# Substitutions in a minibinder against a Halorubrum DUF7718 protein

The target is a DUF7718 domain-containing protein from Halorubrum.

Target sequence: MTRQSDFEYVYEADRVGGVVFQIGARADPSTNNPESFAAILFFELADGSRIEVAKVDNAEHDEGEIHLDRFYRETGADIKDFEVPISNLWEAEDHLNEHARTYGQTYLKNHGKGLRDEG

Starting binder sequence: DLDGLTDSQKRRVAARLEYDIRKAIEDGDEDAARRLRDTAYEFLRRFGSNANLRSATEELRDFLRR

Co-folded model of the target and the binder:
Amino acid sequence: MTRQSDFEYVYEADRVGGVVFQIGARADPSTNNPESFAAILFFELADGSRIEVAKVDNAEHDEGEIHLDRFYRETGADIKDFEVPISNLWEAEDHLNEHARTYGQTYLKNHGKGLRDEG
Amino acid sequence: DLDGLTDSQKRRVAARLEYDIRKAIEDGDEDAARRLRDTAYEFLRRFGSNANLRSATEELRDFLRR
Repeated sequence: MTRQSDFEYVYEADRVGGVVFQIGARADPSTNNPESFAAILFFELADGSRIEVAKVDNAEHDEGEIHLDRFYRETGADIKDFEVPISNLWEAEDHLNEHARTYGQTYLKNHGKGLRDEG
Repeated sequence: DLDGLTDSQKRRVAARLEYDIRKAIEDGDEDAARRLRDTAYEFLRRFGSNANLRSATEELRDFLRR
């Protein structure tokens, strides 16, 4: 069992431009009792590296506020969005699943040329 | 059961069931295993085969038969 996957489960959300976008979920104590959690939309490079496109979690702040990281944005990708209608892990996954194509396409548009052209 | 699921939502449910099955076997939780067996059989019957879920369900059946 490899340490590279820290998700409790992973599934394919969509395929865009030959890229498979996946959603992974993890939680503490577990996804059956998610007091803190993360749901992450990502894809993998040929070398197995994971590239995060968007993430919903509540574990990065003292108050545990749920927020969306919109890594697909061309600018402001590091600014956290606290104004999302997401209240739990299930809704977080549902949100990412619903928007996987749009967020994935946007990521590839904004950042994809750098990925292909870097040697 | 939810008849309105998209393909990606079905994949989510299958992935979650697979995880829950492995956890129940690891924990030795026979009550959870019996409930998961019934749910997994219904999922596979209604929505078609998923190789990973089918494999996990066979392991679950073997766990309960012991």

Every structure and effect described here comes from computational prediction, and no binding was measured.

## Gln9Arg and Lys10Leu

Together, Gln9Arg and Lys10Leu are predicted to stabilize the complex. Both lie in the binder's first helix. Gln9 only grazes the target's Asn97, whereas Arg9 rests against it and forms a salt bridge and a backbone hydrogen bond with the target's Asp94. Position 10 makes no lasting contact either way. The new charge pair is the likelier source of the gain, although the binder's Arg12 loses its salt bridge to the target's Glu93. This variant becomes the current lead.

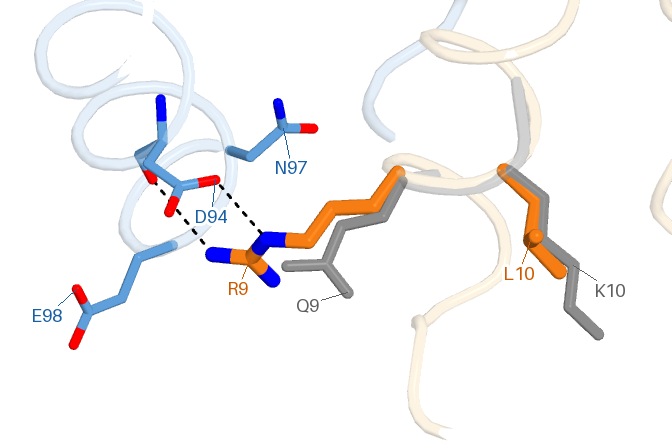
Gln9Arg and Lys10Leu near Asp94, Asn97 and Glu98, with old side chains in gray, new ones in orange and target residues in blue. The close-ups each come from a single predicted structure, whose polar contacts are dashed; the discussion ignores those that don't recur across predictions.

## Ser8Tyr

Ser8Tyr is predicted to destabilize the complex severely. The binder's Ser8 sits against the target's Ala13 and hydrogen-bonds to its Asn97. With tyrosine, no reliable binding arrangement emerges, which suggests that the ring is too large for this space. Serine stays.

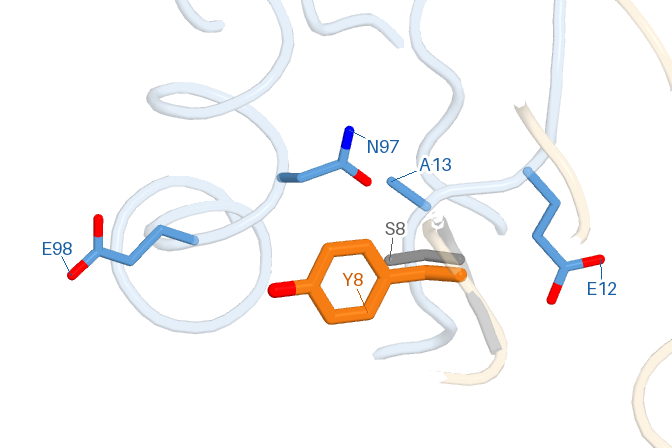
Ser8Tyr laid onto the earlier design's pose, near the target's Ala13 and Asn97.

## Arg12Gln

The model predicts that Arg12Gln destabilizes the complex. In the current lead, Arg12 lies against the target's Tyr11, Trp90 and Glu93 and pairs with Asp94. Glutamine hydrogen-bonds to Tyr11 and Glu93 but packs only against Tyr11. Shorter and uncharged, it apparently cannot replace arginine's combination of reach and charge, so Arg12 is retained.

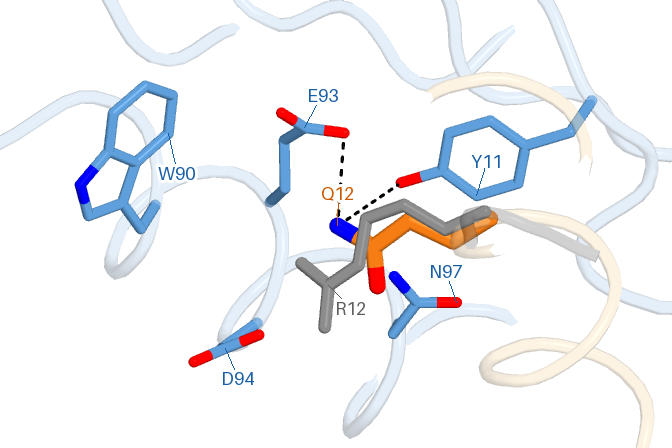
Arg12Gln among the target's Tyr11, Trp90, Glu93 and Asp94.

## Ser8Gly and Ala51Pro

Ser8Gly with Ala51Pro is predicted to stabilize the complex. Gly8 gives up serine's contact with the target's Ala13 but bonds to Asn97 through its backbone. Position 51, in a binder loop, stays clear of the target. The binder's Arg11, Arg16 and Ser55 gain hydrogen bonds to the target's Ala13 backbone, Thr31 and Glu12, respectively, while its Asp20 loses one to Asn32.

Glycine may let the helix settle closer, and proline may stiffen the loop, but their contributions cannot be separated. Both are carried forward.

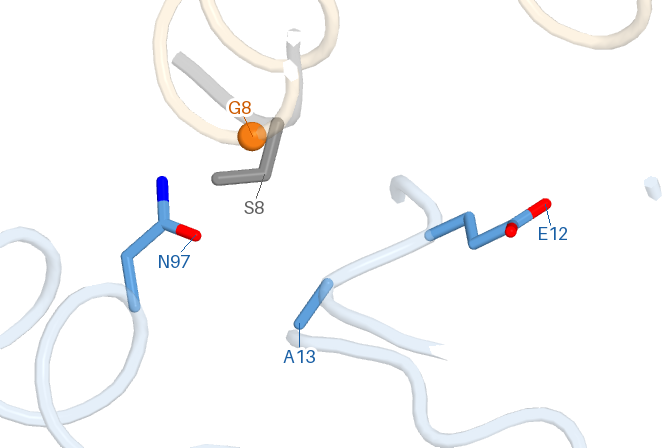
Ser8Gly beside the target's Glu12, Ala13 and Asn97.

## Arg12Leu and Tyr19Phe

A large destabilization is predicted for Arg12Leu with Tyr19Phe. Leu12 still packs against the target's Tyr11, Trp90 and Glu93, but lacks the salt bridge that Arg12 makes to Glu93 in this lead. Phe19, further along the same helix, still touches the target's Glu8 and Tyr9 but has no hydroxyl to bond to Glu8. The binder's Arg16 also loses a hydrogen bond to Thr31, while Asp20 regains its bond to Asn32. Packing alone seems insufficient, and neither substitution is kept.

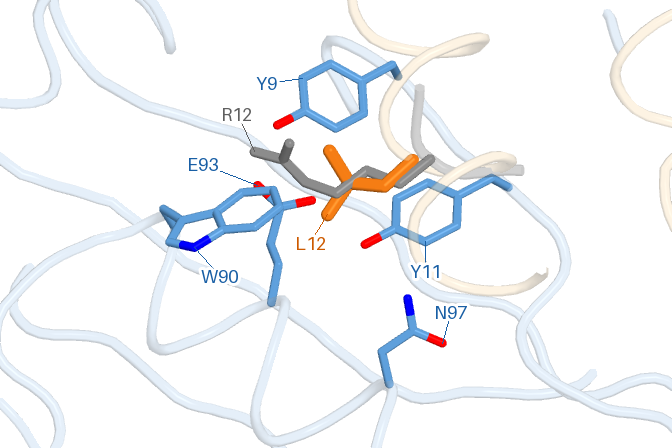
Arg12Leu near the target's Tyr11, Trp90 and Glu93.

## Arg11Asn

On its own, Arg11Asn is predicted to stabilize the complex. The binder's Arg11 lies across Tyr11 and Glu12 of a target strand and bonds to the Ala13 backbone. Asn11 keeps the Tyr11 contact and bonds to the Glu12 backbone instead, while the binder's Ser55 loses its bond to Glu12. A short amide may suit the strand's backbone and sacrifice less flexibility than arginine on binding. The current lead now carries Asn11.

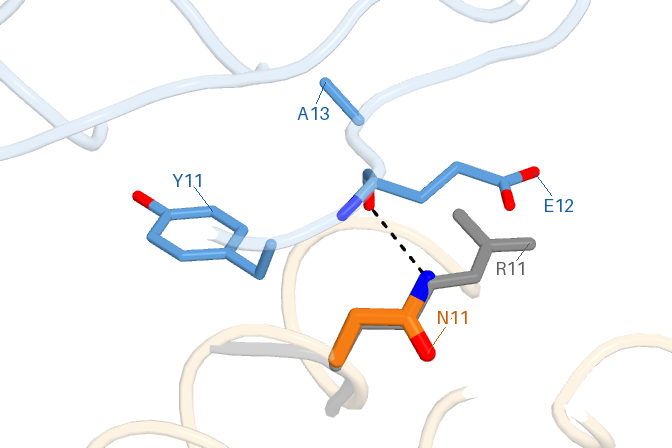
Arg11Asn against the target's Tyr11, Glu12 and Ala13.

## Asn11Arg and Ser55Thr

Combining Asn11Arg with Ser55Thr is predicted to destabilize the complex. The restored arginine touches the target's Tyr11 and Glu12 but lacks asparagine's bond to the backbone. In the binder's third helix, Thr55 loses serine's marginal contact with Glu12. The result agrees with a preference for Asn11, and the current lead stands.

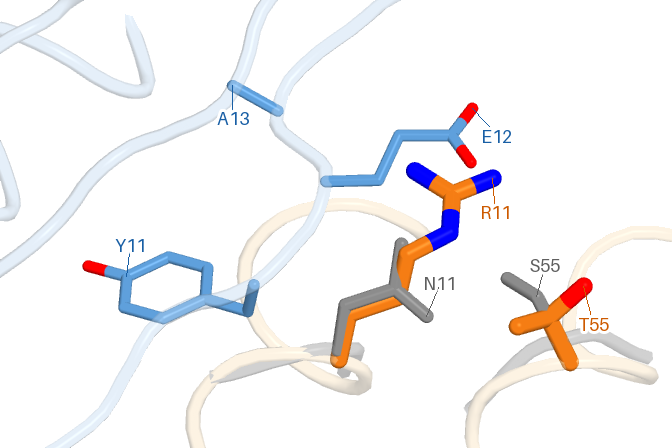
Asn11Arg and Ser55Thr, with the target's Tyr11, Glu12 and Ala13.

## Asn11Arg and Arg22Lys

The prediction for Asn11Arg with Arg22Lys is a destabilized complex. The binder shifts, and its Arg11 meets the target's Tyr9 and Glu8 backbone rather than Tyr11 and Glu12. Lys22 brushes the target's Asn32 and Asn33, where Arg22 had no stable contact. Hydrogen bonds from the binder's Arg16 to Tyr9 and from its Tyr19 to Thr31 disappear. Asn11 may help hold the helix in register, and the pair is discarded.

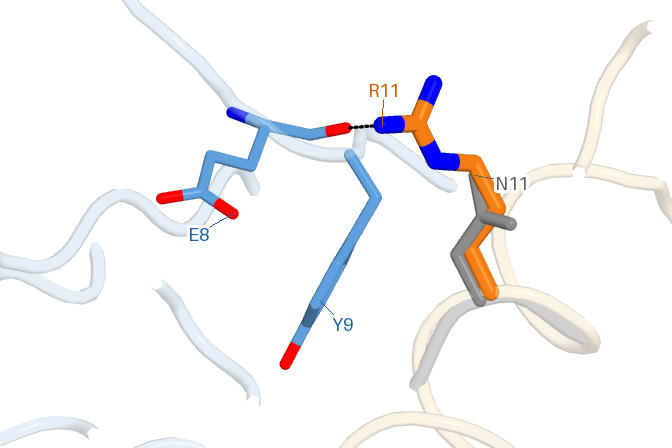
Asn11Arg near the target's Glu8 and Tyr9, with the old binder laid onto the new pose.

## Arg16Met and Lys23Ser

Arg16Met and Lys23Ser together are predicted to destabilize the complex greatly. From the first helix, Arg16 packs against the target's Tyr9 and hydrogen-bonds to Tyr9, Thr31 and Asn32. Methionine preserves only the packing, and the binder's Ala15 loses contact with Tyr9. Ser23 bonds to Asn32, which Lys23 scarcely reaches, but this apparently cannot replace the network around arginine's guanidinium group. The current lead is unchanged.

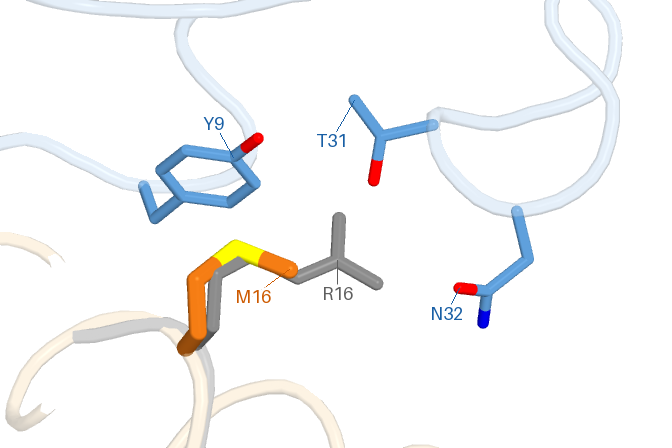
Arg16Met beside the target's Tyr9, Thr31 and Asn32.

## Asn11Asp and Ala14Tyr

Asn11Asp with Ala14Tyr is predicted to destabilize the complex sharply, and the binder cannot be placed with confidence. Aspartate lacks the amide donor available to Asn11 for bonding to the target's Glu12 backbone, and it brings negative charge near that glutamate. Tyrosine adds bulk at binder position 14, where alanine makes no persistent target contact. Either could be responsible, and both are dropped.

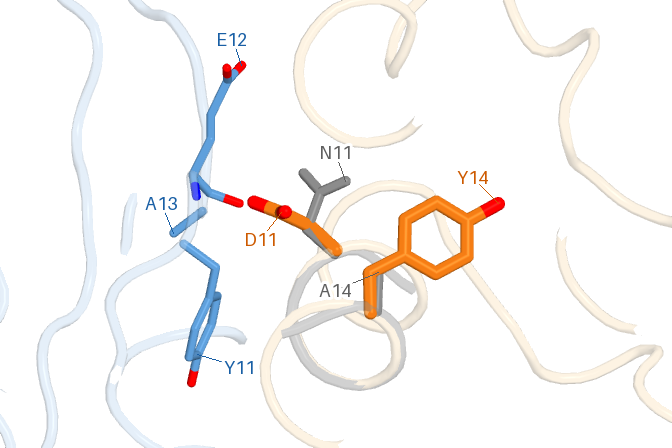
Asn11Asp and Ala14Tyr laid onto the earlier design's pose, near the target's Tyr11, Glu12 and Ala13.

## Gly8Met and Glu18Met

The Gly8Met and Glu18Met variant is predicted to be far less stable in complex with the target. Met8 touches the target's Ala13, but glycine's backbone bond to Asn97 is gone. Met18 loses glutamate's faint contact with the target's Met1. Although the binder's Arg12 gains a salt bridge to Asp94, the pair is not kept. As with tyrosine, bulk at position 8 is a plausible cause.

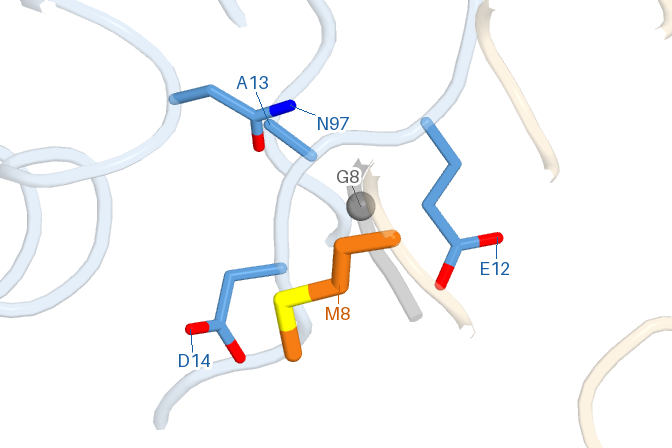
Gly8Met near the target's Ala13 and Asn97.

## Arg12Tyr and Asp20His

Arg12Tyr with Asp20His is predicted to destabilize the complex markedly, leaving no dependable pose to inspect. Tyrosine cannot reproduce Arg12's salt bridge with the target's Glu93, and its rigid ring may fit poorly beside the target's Tyr11. The binder's Asp20 only skims Asn32, so position 12 is the stronger suspect. Neither substitution is adopted.

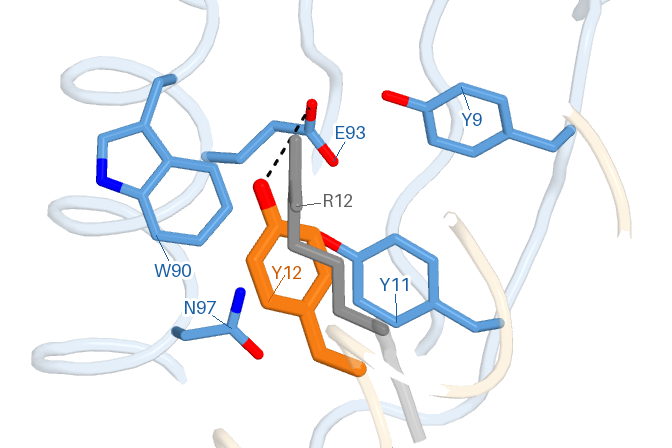
Arg12Tyr near the target's Tyr11, Trp90 and Glu93.

## Lys23Arg and Glu59Gln

Lys23Arg and Glu59Gln are predicted to leave the stability of the complex essentially unchanged. Like lysine, Arg23 only brushes the target's Asn32, though it also grazes Ser30. In the third helix, Gln59 loses glutamate's slight contact with the target's Met1. These conservative changes at the rim seem to matter little, and the current lead remains.

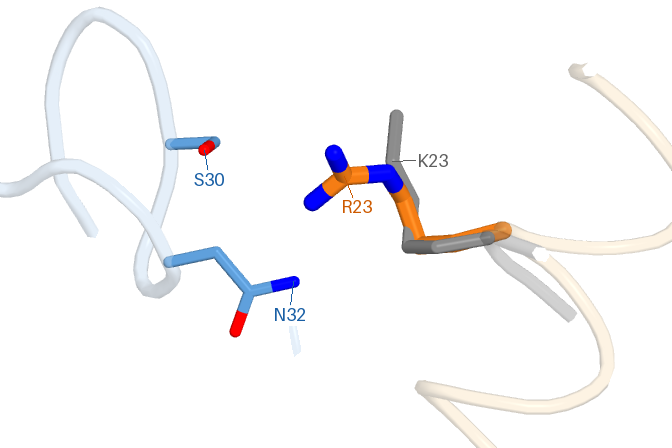
Lys23Arg beside the target's Ser30 and Asn32.

## Arg12Ile

Alone, Arg12Ile is predicted to destabilize the complex strongly. Isoleucine loses the contact with the target's Tyr11 and the salt bridge to Glu93, and lies against Trp90, Glu93 and Asp94 as the binder shifts. The binder's Arg9, Asn11 and Val13 find new contacts on target helices, but Gly8 loses its bond to Asn97, and Arg16 and Tyr19 lose theirs to Thr31. Arginine thus appears to position the whole helix, and it stays.

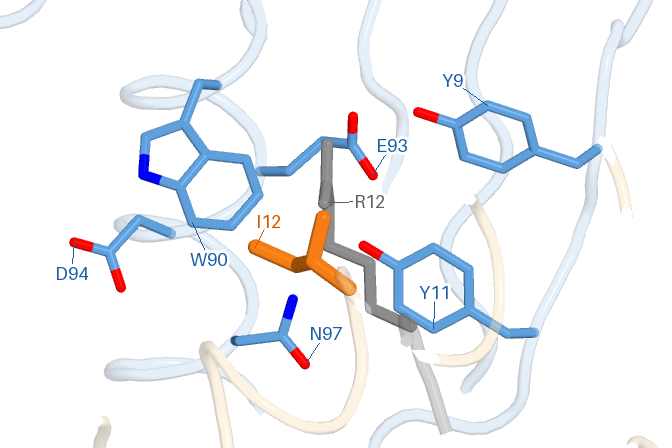
Arg12Ile among the target's Tyr11, Trp90, Glu93 and Asp94.

## Ala14Tyr and Ser55Lys

For Ala14Tyr with Ser55Lys, the model predicts a heavily destabilized complex. Tyr14, like alanine, makes no lasting target contact. Lys55 replaces a serine at the edge of the target's Glu12 and comes close to the target's Arg15, where like charges probably repel. The binder's Gly8, Arg16 and Tyr19 lose bonds to Asn97, Tyr9 and Thr31, respectively. Both variants containing Tyr14 fare badly, so lysine may not be the sole cause. The pair is set aside.

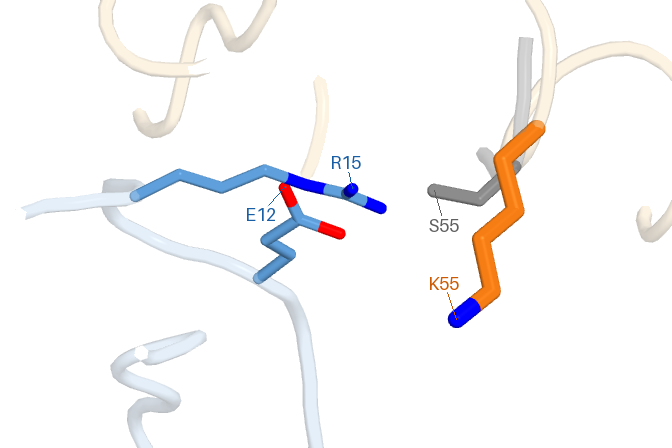
Ser55Lys near the target's Glu12 and Arg15.

## Leu2Trp and Lys23Gln

Leu2Trp with Lys23Gln is predicted to stabilize the complex. Position 2, in a binder loop, has no sustained target contact with either residue, and Gln23 grazes the target's Asn32 just as lysine does. The contacts do not explain the gain. This variant becomes the current lead.

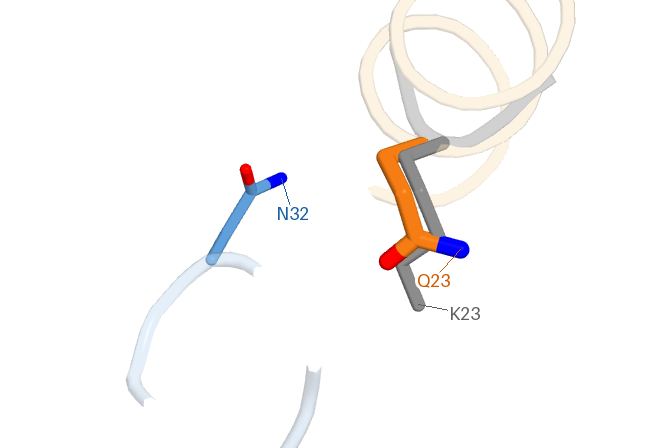
Lys23Gln beside the target's Asn32.

## Arg12Ile and Tyr19Asn

Paired, Arg12Ile and Tyr19Asn are predicted to destabilize the complex. The binder again shifts, with Ile12 against the target's Trp90, Glu93 and Asp94 and the Glu93 salt bridge gone. Asn19 keeps tyrosine's contacts with the target's Glu8 and Tyr9 but misses Thr31. The binder's Arg9 and Arg16 gain packing against Trp90, yet lose their links to Glu98 and Thr31, respectively, and Gly8 loses Asn97. The resemblance to Arg12Ile alone points to position 12, and neither substitution is kept.

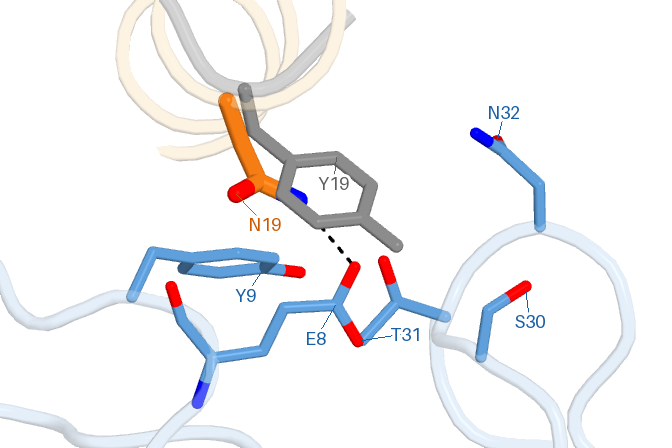
Tyr19Asn near the target's Glu8, Tyr9 and Thr31.

## The resulting design

The best design carries Leu2Trp, Ser8Gly, Gln9Arg, Lys10Leu, Arg11Asn, Lys23Gln and Ala51Pro. Its interface is modelled with confidence, and its complex is predicted to be much more stable than that of the starting binder.

Final binder sequence: DWDGLTDGRLNRVAARLEYDIRQAIEDGDEDAARRLRDTAYEFLRRFGSNPNLRSATEELRDFLRR

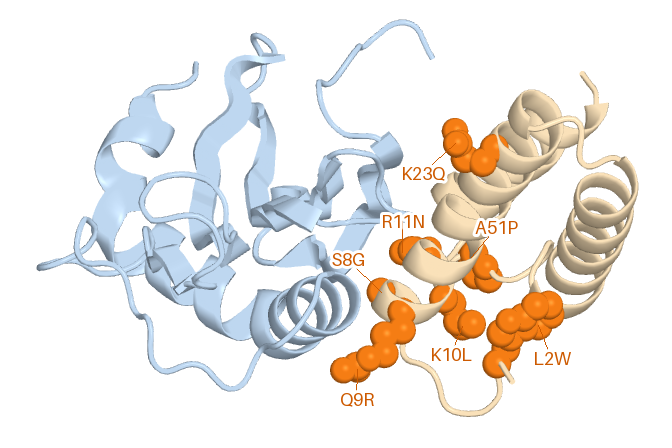
The final complex, with the target in pale blue, the binder in pale orange and side chains that differ from the start as orange spheres.

## What this target wants from a binder

The predictions favor a helix that engages the target through binder positions 8, 9, 11, 12, 15, 16 and 19. Position 8 does best as glycine, its backbone bonded to the target's Asn97. Arginines at 9 and 12 complement the acidic Asp94, Glu98 and Glu93, with Arg12 also packing against Tyr11. A short, neutral asparagine at 11 suits the target's Glu12 backbone.

Further along, the binder's Ala15, never varied, fits against the target's Tyr9 and Tyr11. Arg16 and Tyr19 combine packing against Tyr9 with hydrogen bonds, Arg16 to Tyr9, Thr31 and Asn32, and Tyr19 to Glu8 and Thr31.

The predictions argue most clearly against bulk at position 8 and against replacing Arg12. On the weaker evidence of paired substitutions, they also disfavor removing the polar groups at 16 and 19, or introducing aspartate at 11, tyrosine at 14 or a positive charge near the target's Arg15.